The target is large ribosomal subunit protein bL21 from Corynebacterium aurimucosum, and the binder is an antibody Fv.

Target sequence: MYAIVKTGGKQYKVAEGDLVKVEKIEGEPGSSVALTPVLLVDGATVKSKAADLEKVSVSAEIVEQGKGPKIDILKYKNKTGYKRRLGHRQPVTTLKITGIK

Starting design: VH: EVQLEQSGAELMKPGASVKISCKATGYTFTKFFMEWIKQRPGHSLEWIGEILPKNGDTYYNEKVKGKVTFTADASSNTAYMQLSSLTSEDSAVYYCAREKHGADYWGQGTTLTVSS VL: DIELTQSPATLSVTPGDSVSLSCRASQSVIYVLHWYQQKSHESPRLLIKYASRLQSGIPSRFSGSGSGTDFTLSINSVETEDFGVYFCQQARIRPNTFGGGTKLDIK

Co-folded model of the target and the binder:
Amino acid sequence: MYAIVKTGGKQYKVAEGDLVKVEKIEGEPGSSVALTPVLLVDGATVKSKAADLEKVSVSAEIVEQGKGPKIDILKYKNKTGYKRRLGHRQPVTTLKITGIK
Amino acid sequence: EVQLEQSGAELMKPGASVKISCKATGYTFTKFFMEWIKQRPGHSLEWIGEILPKNGDTYYNEKVKGKVTFTADASSNTAYMQLSSLTSEDSAVYYCAREKHGADYWGQGTTLTVSS
Amino acid sequence: DIELTQSPATLSVTPGDSVSLSCRASQSVIYVLHWYQQKSHESPRLLIKYASRLQSGIPSRFSGSGSGTDFTLSINSVETEDFGVYFCQQARIRPNTFGGGTKLDIK
Repeated sequence: MYAIVKTGGKQYKVAEGDLVKVEKIEGEPGSSVALTPVLLVDGATVKSKAADLEKVSVSAEIVEQGKGPKIDILKYKNKTGYKRRLGHRQPVTTLKITGIK
Repeated sequence: EVQLEQSGAELMKPGASVKISCKATGYTFTKFFMEWIKQRPGHSLEWIGEILPKNGDTYYNEKVKGKVTFTADASSNTAYMQLSSLTSEDSAVYYCAREKHGADYWGQGTTLTVSS
Repeated sequence: DIELTQSPATLSVTPGDSVSLSCRASQSVIYVLHWYQQKSHESPRLLIKYASRLQSGIPSRFSGSGSGTDFTLSINSVETEDFGVYFCQQARIRPNTFGGGTKLDIK
């Protein structure tokens, strides 16, 4: 059984016991949060309509608040044709998926 | 300062029921799972299950199906575990513990003795 | 259920020795594994969380390593207060099972 959840404008495939890095969700490490399902797949059963998903609950525990992988962001200054590289790491939250019900 | 204070030792007869309490102070009771763990003399720790006081969500070890019920009272910051249909196999020390990246604070334990 | 096998069952050492305790899972727990110490007549105490993160207030002579199915708790220069029983616990998939324990005894 798995679900697709939407948070921070992105979608993630999750199953119980998964560790998933998502865009930052506010909360202290160790606390529980709820995730919004957009799809549930349980064997041959698929729930995708909002009415069917109203009773679906996806829960997670915050494992860590941190930074994602470093990426290079190219910026051009003053149209002189040179560029600067800025290191950037998105704020991320590591979640342990604790239940899909 | 986080503290979990459990109710006192219990001496019970087979077939009875018992309710063990765990009062939490020093943190936001509703944010974290409360764990319940059993330890029989000379045995390892056995995970019984957990409750999230915020919404009353419970998860039980399948081995305790029908024997254990968890409740939580947010107004008194107290979690409860009820054991029913007691047998000698229920004689153990029972712990409550707060789940925050592992069981980081534990109650002092409640000794349950079931004897005929 | 995920089984955790701890070895050795008992380890006898002299204070000052360095030791390693093993915990092996029957299936992957990624890194969702915690270590506890229990002294006689006391509640367990959390030592290591998520395989390698030292709990606040625990001496730095304790460390944890491993991932997947094989995990190790290390104690560098054992002190007399370290004798007791050590348990691992997985919390990836319910039920959140414990290992059988390793007893650390004075030699």

The site lies mostly on strands, including target G17 to L19, G30 to S32, E61 to E64, K96, T98 and K101, with E16, E28 and P29 in loops. Numbering is sequential along each chain. All structures and binding effects described here are computed predictions, not measurements.

## Trial 1: CDR-H2 and CDR-H3

Heavy-chain Y59->Q/K100->L is predicted to be harmful. In the starting design, Y59 rests against target K101, and K100 forms a salt bridge with target E28. The variant has neither the ring nor the charge, but it cannot be placed reliably, so the cause is unresolved.

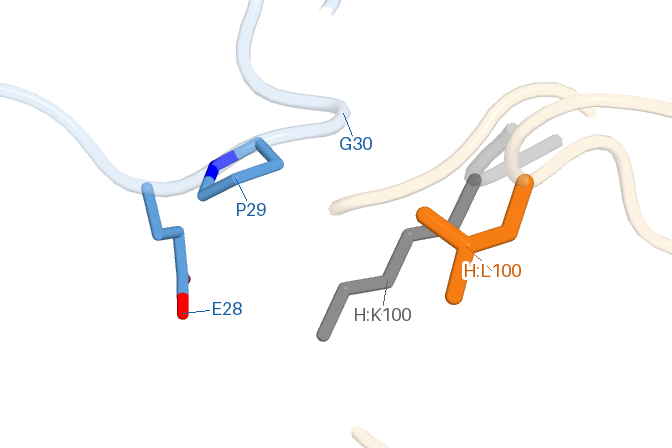
Heavy-chain K100->L near target E28, P29 and G30, with the old side chain gray, the new one orange and target residues blue. Here and below, any dashes link polar atoms that lie close in one sampled model; only those that persist from model to model count as bonds in the text.

## Trial 2: CDR-H1 and CDR-L3

Heavy-chain F32->G/light-chain R94->F is expected to reduce affinity. F32 covers target E28, G30 and S31, while R94 hydrogen-bonds to the target T98 backbone. Losing either could matter, but the variant's placement is again uncertain.

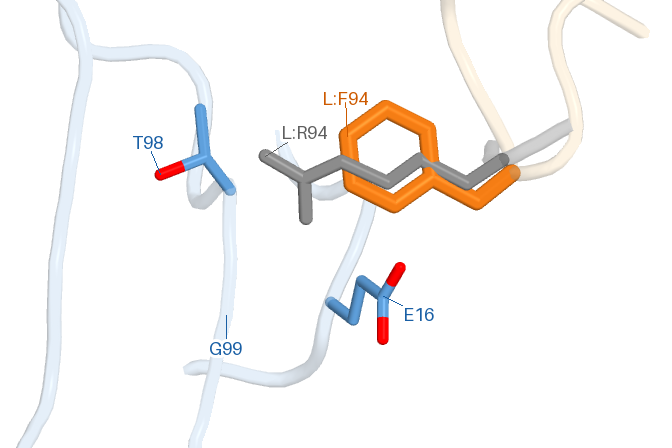
Light-chain R94->F, overlaid on the earlier design's pose, near target E16, T98 and G99.

## Trial 3: CDR-H2 and CDR-H3

Heavy-chain T58->G/H101->G is expected to enhance affinity greatly and becomes the current lead. T58 only grazed target K101. H101 lay against target P29 and V63 and hydrogen-bonded to the backbone of G30, I62 and V63, whereas glycine merely brushes G30 and E61. Heavy-chain L52 now reaches target S32, and heavy-chain K100 reaches P29. The loops may settle more closely, though neither substitution is isolated.

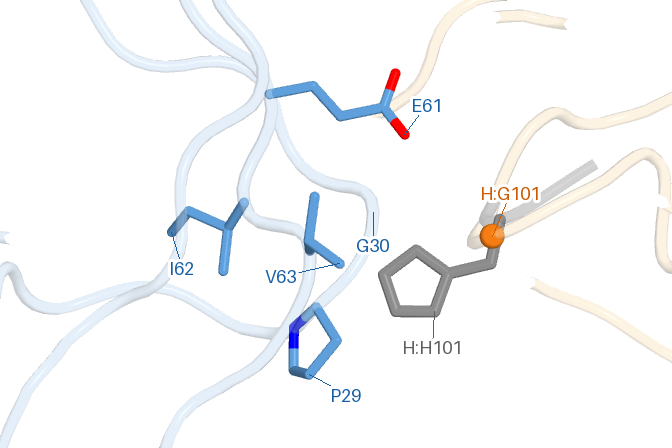
Heavy-chain H101->G near target P29, G30, E61, I62 and V63.

## Trial 4: CDR-L2

With light-chain Y50->N, the design is much less likely to bind, by the model. Tyrosine lies against target V63, which asparagine hardly reaches. This exposed valine probably favors the cover of a broad ring.

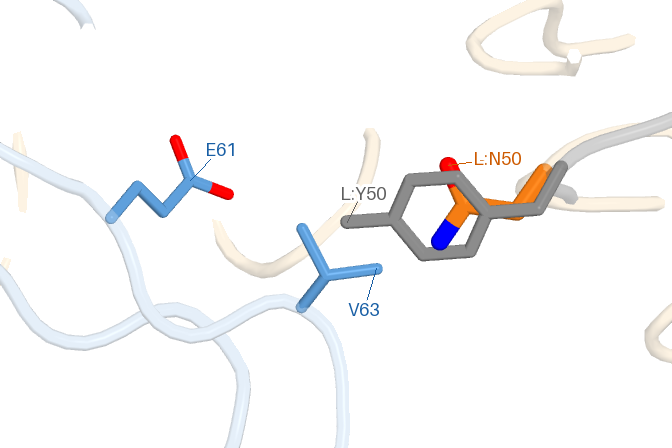
Light-chain Y50->N near target E61 and V63.

## Trial 5: CDR-H3

Heavy-chain E99->K is predicted to be helpful and is carried forward. Glutamate sat close to the likewise negative target E61. Lysine removes that pairing, and heavy-chain G101 gains a backbone hydrogen bond to E61. This relief apparently outweighs placing a positive charge near target K96.

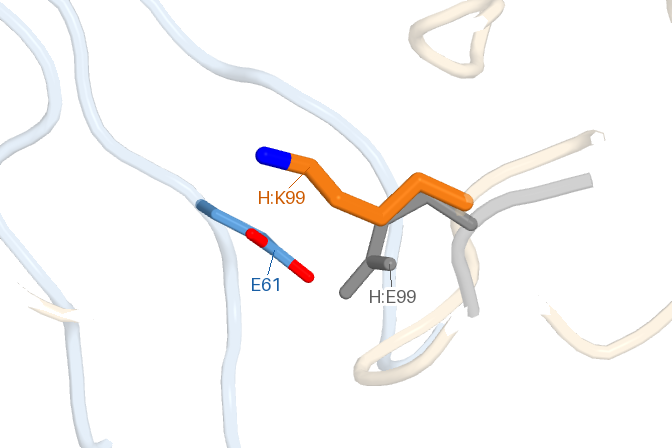
Heavy-chain E99->K beside target E61.

## Trial 6: CDR-H3

The model expects heavy-chain G101->K to reduce affinity. Lysine keeps the bond to target E61, meets P29 and V63, and hydrogen-bonds to the V63 backbone, while heavy-chain K100 loses contact with P29. The added contacts do not explain the result, but three consecutive lysines may repel one another.

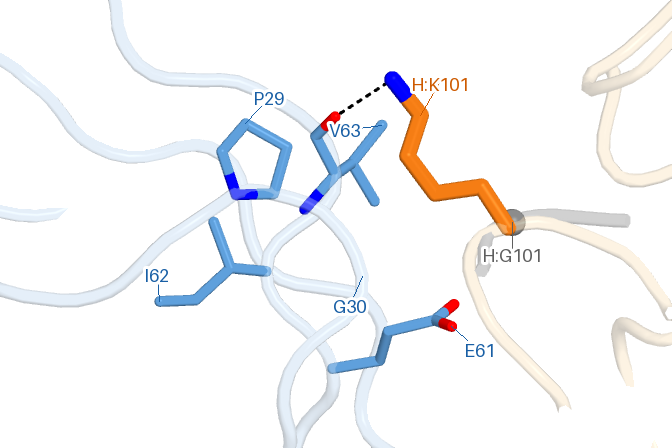
Heavy-chain G101->K near target P29, G30, E61, I62 and V63.

## Trial 7: CDR-H2

Heavy-chain D57->E is predicted to be harmless, without improving on the current lead. Both acids only skim target K101, so the extra length seems to offer little.

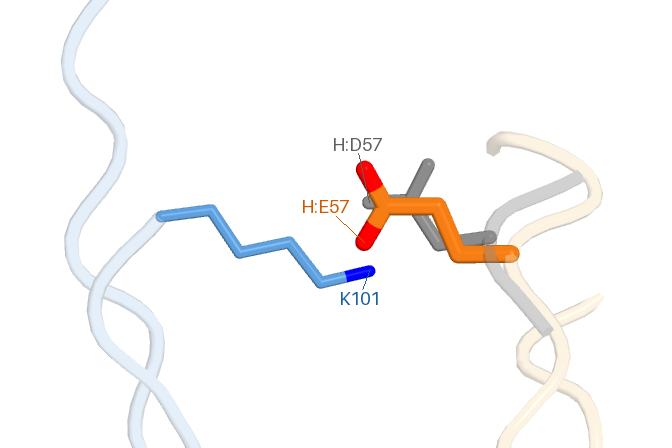
Heavy-chain D57->E beside target K101.

## Trial 8: CDR-H3 and CDR-L3

Heavy-chain K100->A/light-chain N96->Y is expected to enhance affinity and becomes the current lead. Alanine gives up the salt bridge to target E28 and the contact with P29. Tyrosine hydrogen-bonds to target K96, where asparagine had no stable partner. Heavy-chain K99 also forms a salt bridge with target E61, and heavy-chain F33 meets S32. These gains plausibly repay the losses, though credit cannot be divided between the substitutions.

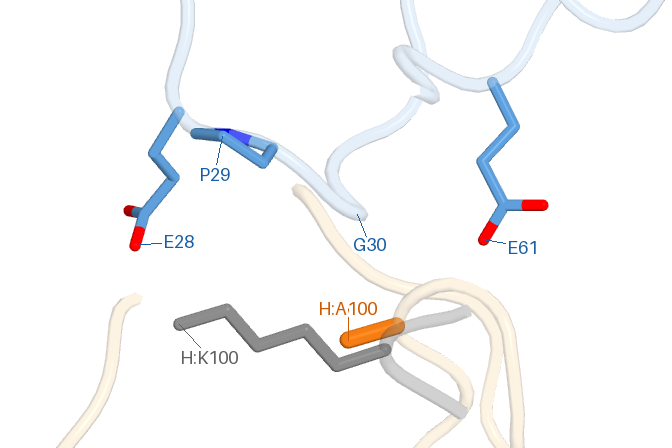
Heavy-chain K100->A near target E28, P29, G30 and E61.

## Trial 9: CDR-L2 and CDR-L3

Light-chain Y50->I/R92->N is predicted to be very harmful. Isoleucine scarcely contacts target V63, and light-chain R53 loses its bonds to V63 and E64. N92 adds a hydrogen bond to target K96 but gives up arginine's hold on G17. Given trial 4, losing the tyrosine may be sufficient explanation.

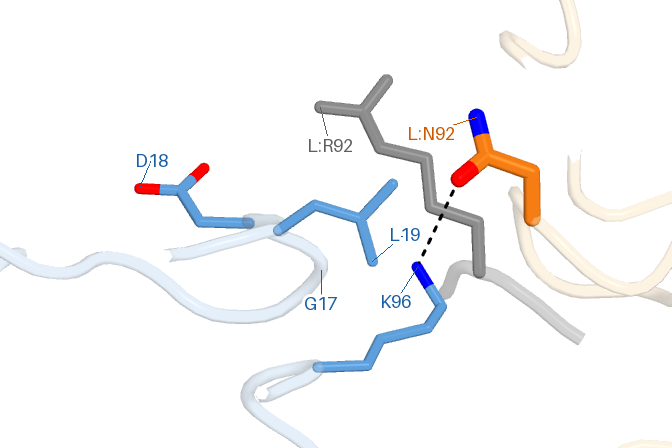
Light-chain R92->N near target G17, D18, L19 and K96.

## Trial 10: CDR-H1 and CDR-H2

Heavy-chain F32->V/D57->K makes binding less likely, by the model. Valine retains only a trace of phenylalanine's contact with target G30 and S31. D57 forms a salt bridge with target K101 in the current lead, and lysine puts like charges together instead. Either change could be responsible.

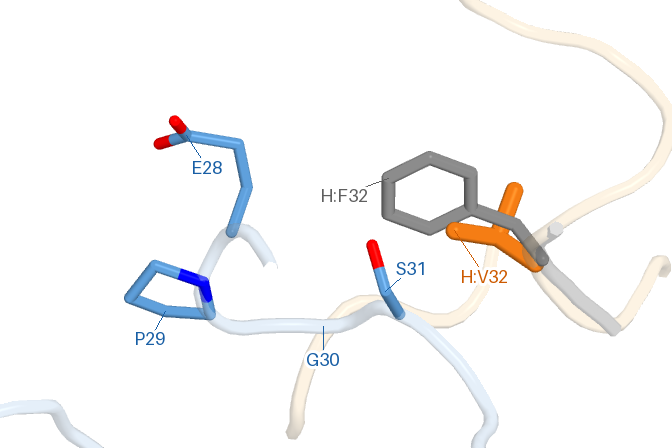
Heavy-chain F32->V near target E28, P29, G30 and S31.

## Trial 11: CDR-L2

Light-chain R53->L leaves expected affinity about the same and is not retained. Arginine hydrogen-bonds to the target V63 backbone and pairs with E64, while leucine makes no lasting contact. Those polar bonds may be worth little because water competes for the same groups.

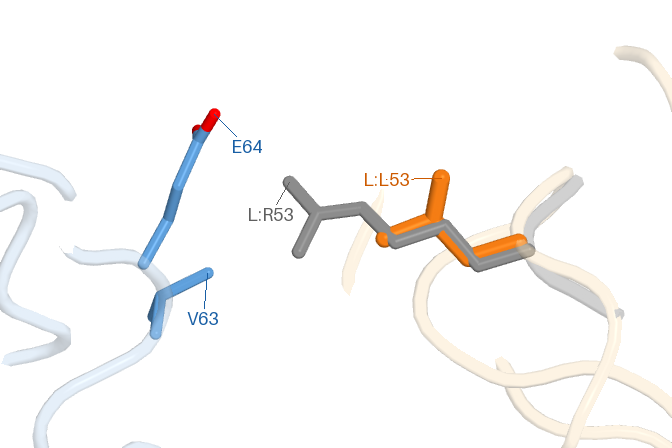
Light-chain R53->L near target V63 and E64.

## Trial 12: CDR-L2 and CDR-L3

A large reduction in affinity is expected from light-chain Y50->I/I93->R. R93 hydrogen-bonds to the backbone of target E16, which I93 only brushed, but light-chain R92 loses its bond to target K96. I50 does rest against target V63 here, suggesting that hydrophobic contact alone cannot replace the ring, although R93 may share the cost.

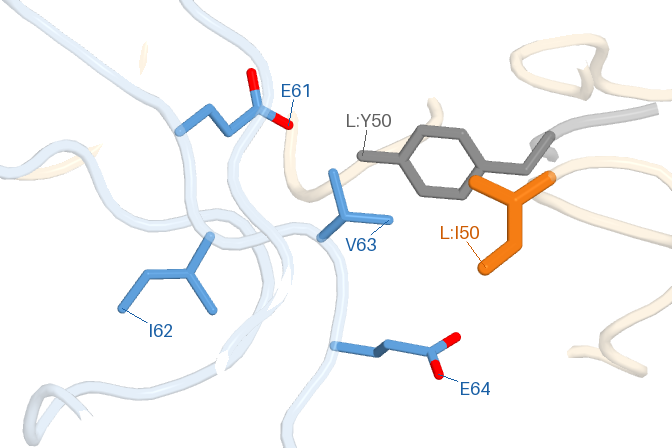
Light-chain Y50->I near target E61, I62, V63 and E64.

## Trial 13: CDR-H1 and CDR-H2

Heavy-chain F33->G/L52->P is predicted to be harmful. Both original side chains press against target S32, and neither replacement keeps a stable contact. Heavy-chain P53 meets S32 instead, apparently without making up the loss. Glycine and proline may also alter the loop shapes.

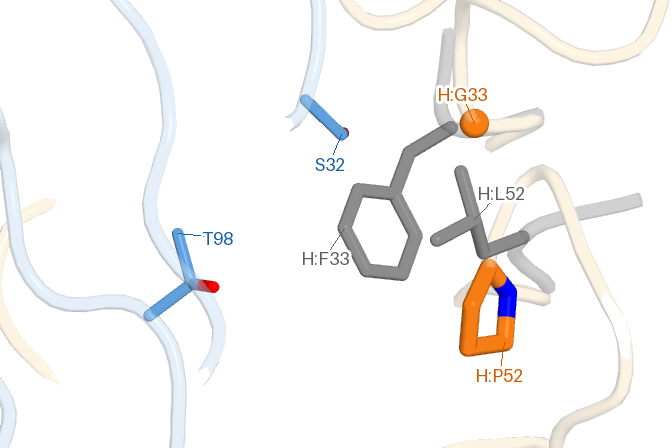
Heavy-chain F33->G/L52->P near target S32 and T98.

## Trial 14: CDR-H2 and CDR-H3

By the model, heavy-chain L52->Q/A100->Y is far less likely to bind. Glutamine trades nonpolar contact with target S32 for a hydrogen bond, and tyrosine reaches P29. Meanwhile, the backbones of heavy-chain K31, heavy-chain G101 and light-chain R92 lose their bonds to target S32, E61 and K96, respectively. The bulky ring may displace the loops, though glutamine could contribute.

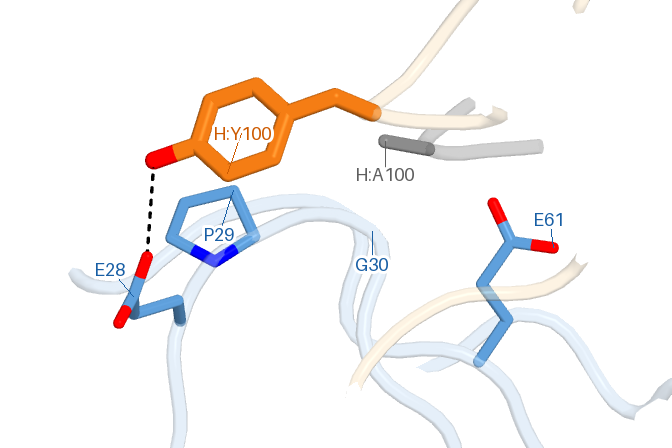
Heavy-chain A100->Y near target E28, P29, G30 and E61.

## Trial 15: CDR-H3 and CDR-L1

Heavy-chain G101->L/light-chain I30->L is predicted to be harmless but no better, so the current lead stands. L30 lies against target L19, as isoleucine did. L101 fits against target P29, G30, E61 and V63, but glycine's backbone bond and the heavy-chain K99 salt bridge, both to E61, disappear. Nonpolar gains may balance polar losses.

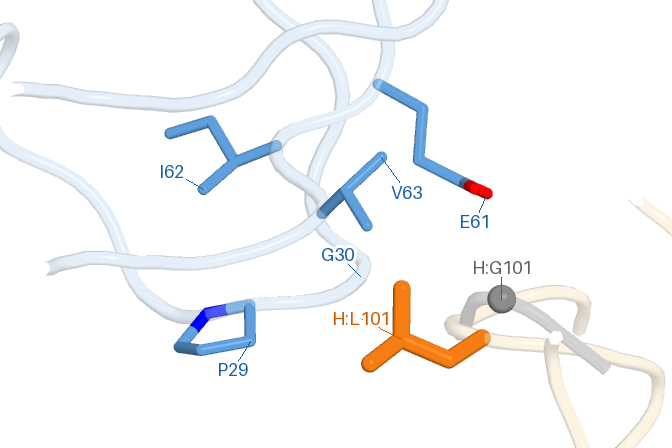
Heavy-chain G101->L near target P29, G30, E61, I62 and V63.

## Trial 16: CDR-H3 and CDR-L3

Heavy-chain G101->K/light-chain R92->K is expected to reduce affinity sharply. The lysine at heavy-chain 101 meets target P29 but lacks glycine's bond to E61. K92 still touches target G17 but loses the hydrogen bond to its backbone. Lysine at 101 was already predicted to be harmful in trial 6, and losing arginine's guanidinium group may add to the cost.

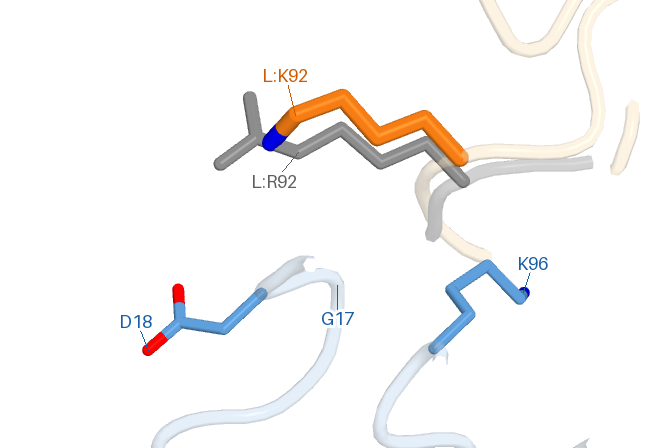
Light-chain R92->K near target G17, D18 and K96.

## The resulting design

The best design is that of trial 8, carrying heavy-chain T58->G/E99->K/K100->A/H101->G and light-chain N96->Y. It has a confidently modelled interface and is predicted to be far more likely to bind than the starting design.

Final design: VH: EVQLEQSGAELMKPGASVKISCKATGYTFTKFFMEWIKQRPGHSLEWIGEILPKNGDGYYNEKVKGKVTFTADASSNTAYMQLSSLTSEDSAVYYCARKAGGADYWGQGTTLTVSS VL: DIELTQSPATLSVTPGDSVSLSCRASQSVIYVLHWYQQKSHESPRLLIKYASRLQSGIPSRFSGSGSGTDFTLSINSVETEDFGVYFCQQARIRPYTFGGGTKLDIK

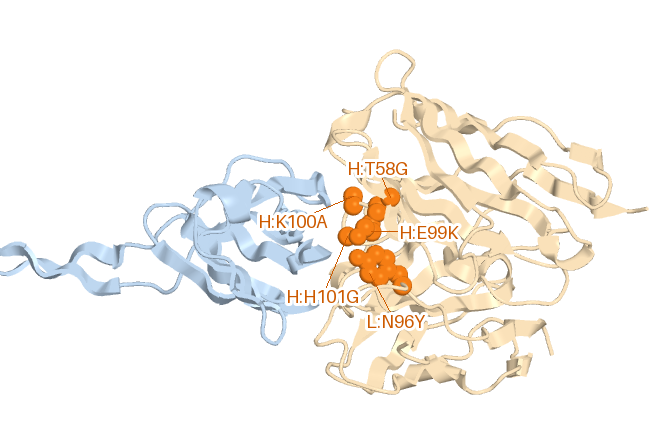
The final complex, with the target pale blue, the binder pale orange and side chains that differ from the start as orange spheres.

The clearest single-substitution predictions favor tyrosine at light-chain 50, over target V63, and lysine rather than glutamate at heavy-chain 99, beside target E61. They also favor glycine over lysine at heavy-chain 101, although leucine appears tolerated there.

Paired substitutions suggest, less firmly, a small residue at heavy-chain 100 and large nonpolar side chains at heavy-chain 32, 33 and 52 against the target surface from E28 to S32. They also point to an acid at heavy-chain 57 facing target K101, arginine at light-chain 92 by target G17, and tyrosine at light-chain 96 reaching target K96. Light-chain 30 to 32 supply nonpolar cover for target L19, whereas the salt bridge from light-chain 53 seems dispensable.

Overall, the predictions favor complementary charges and preserved backbone hydrogen bonds, and they disfavor replacing the ring over V63 or adding side-chain contacts at the expense of those bonds.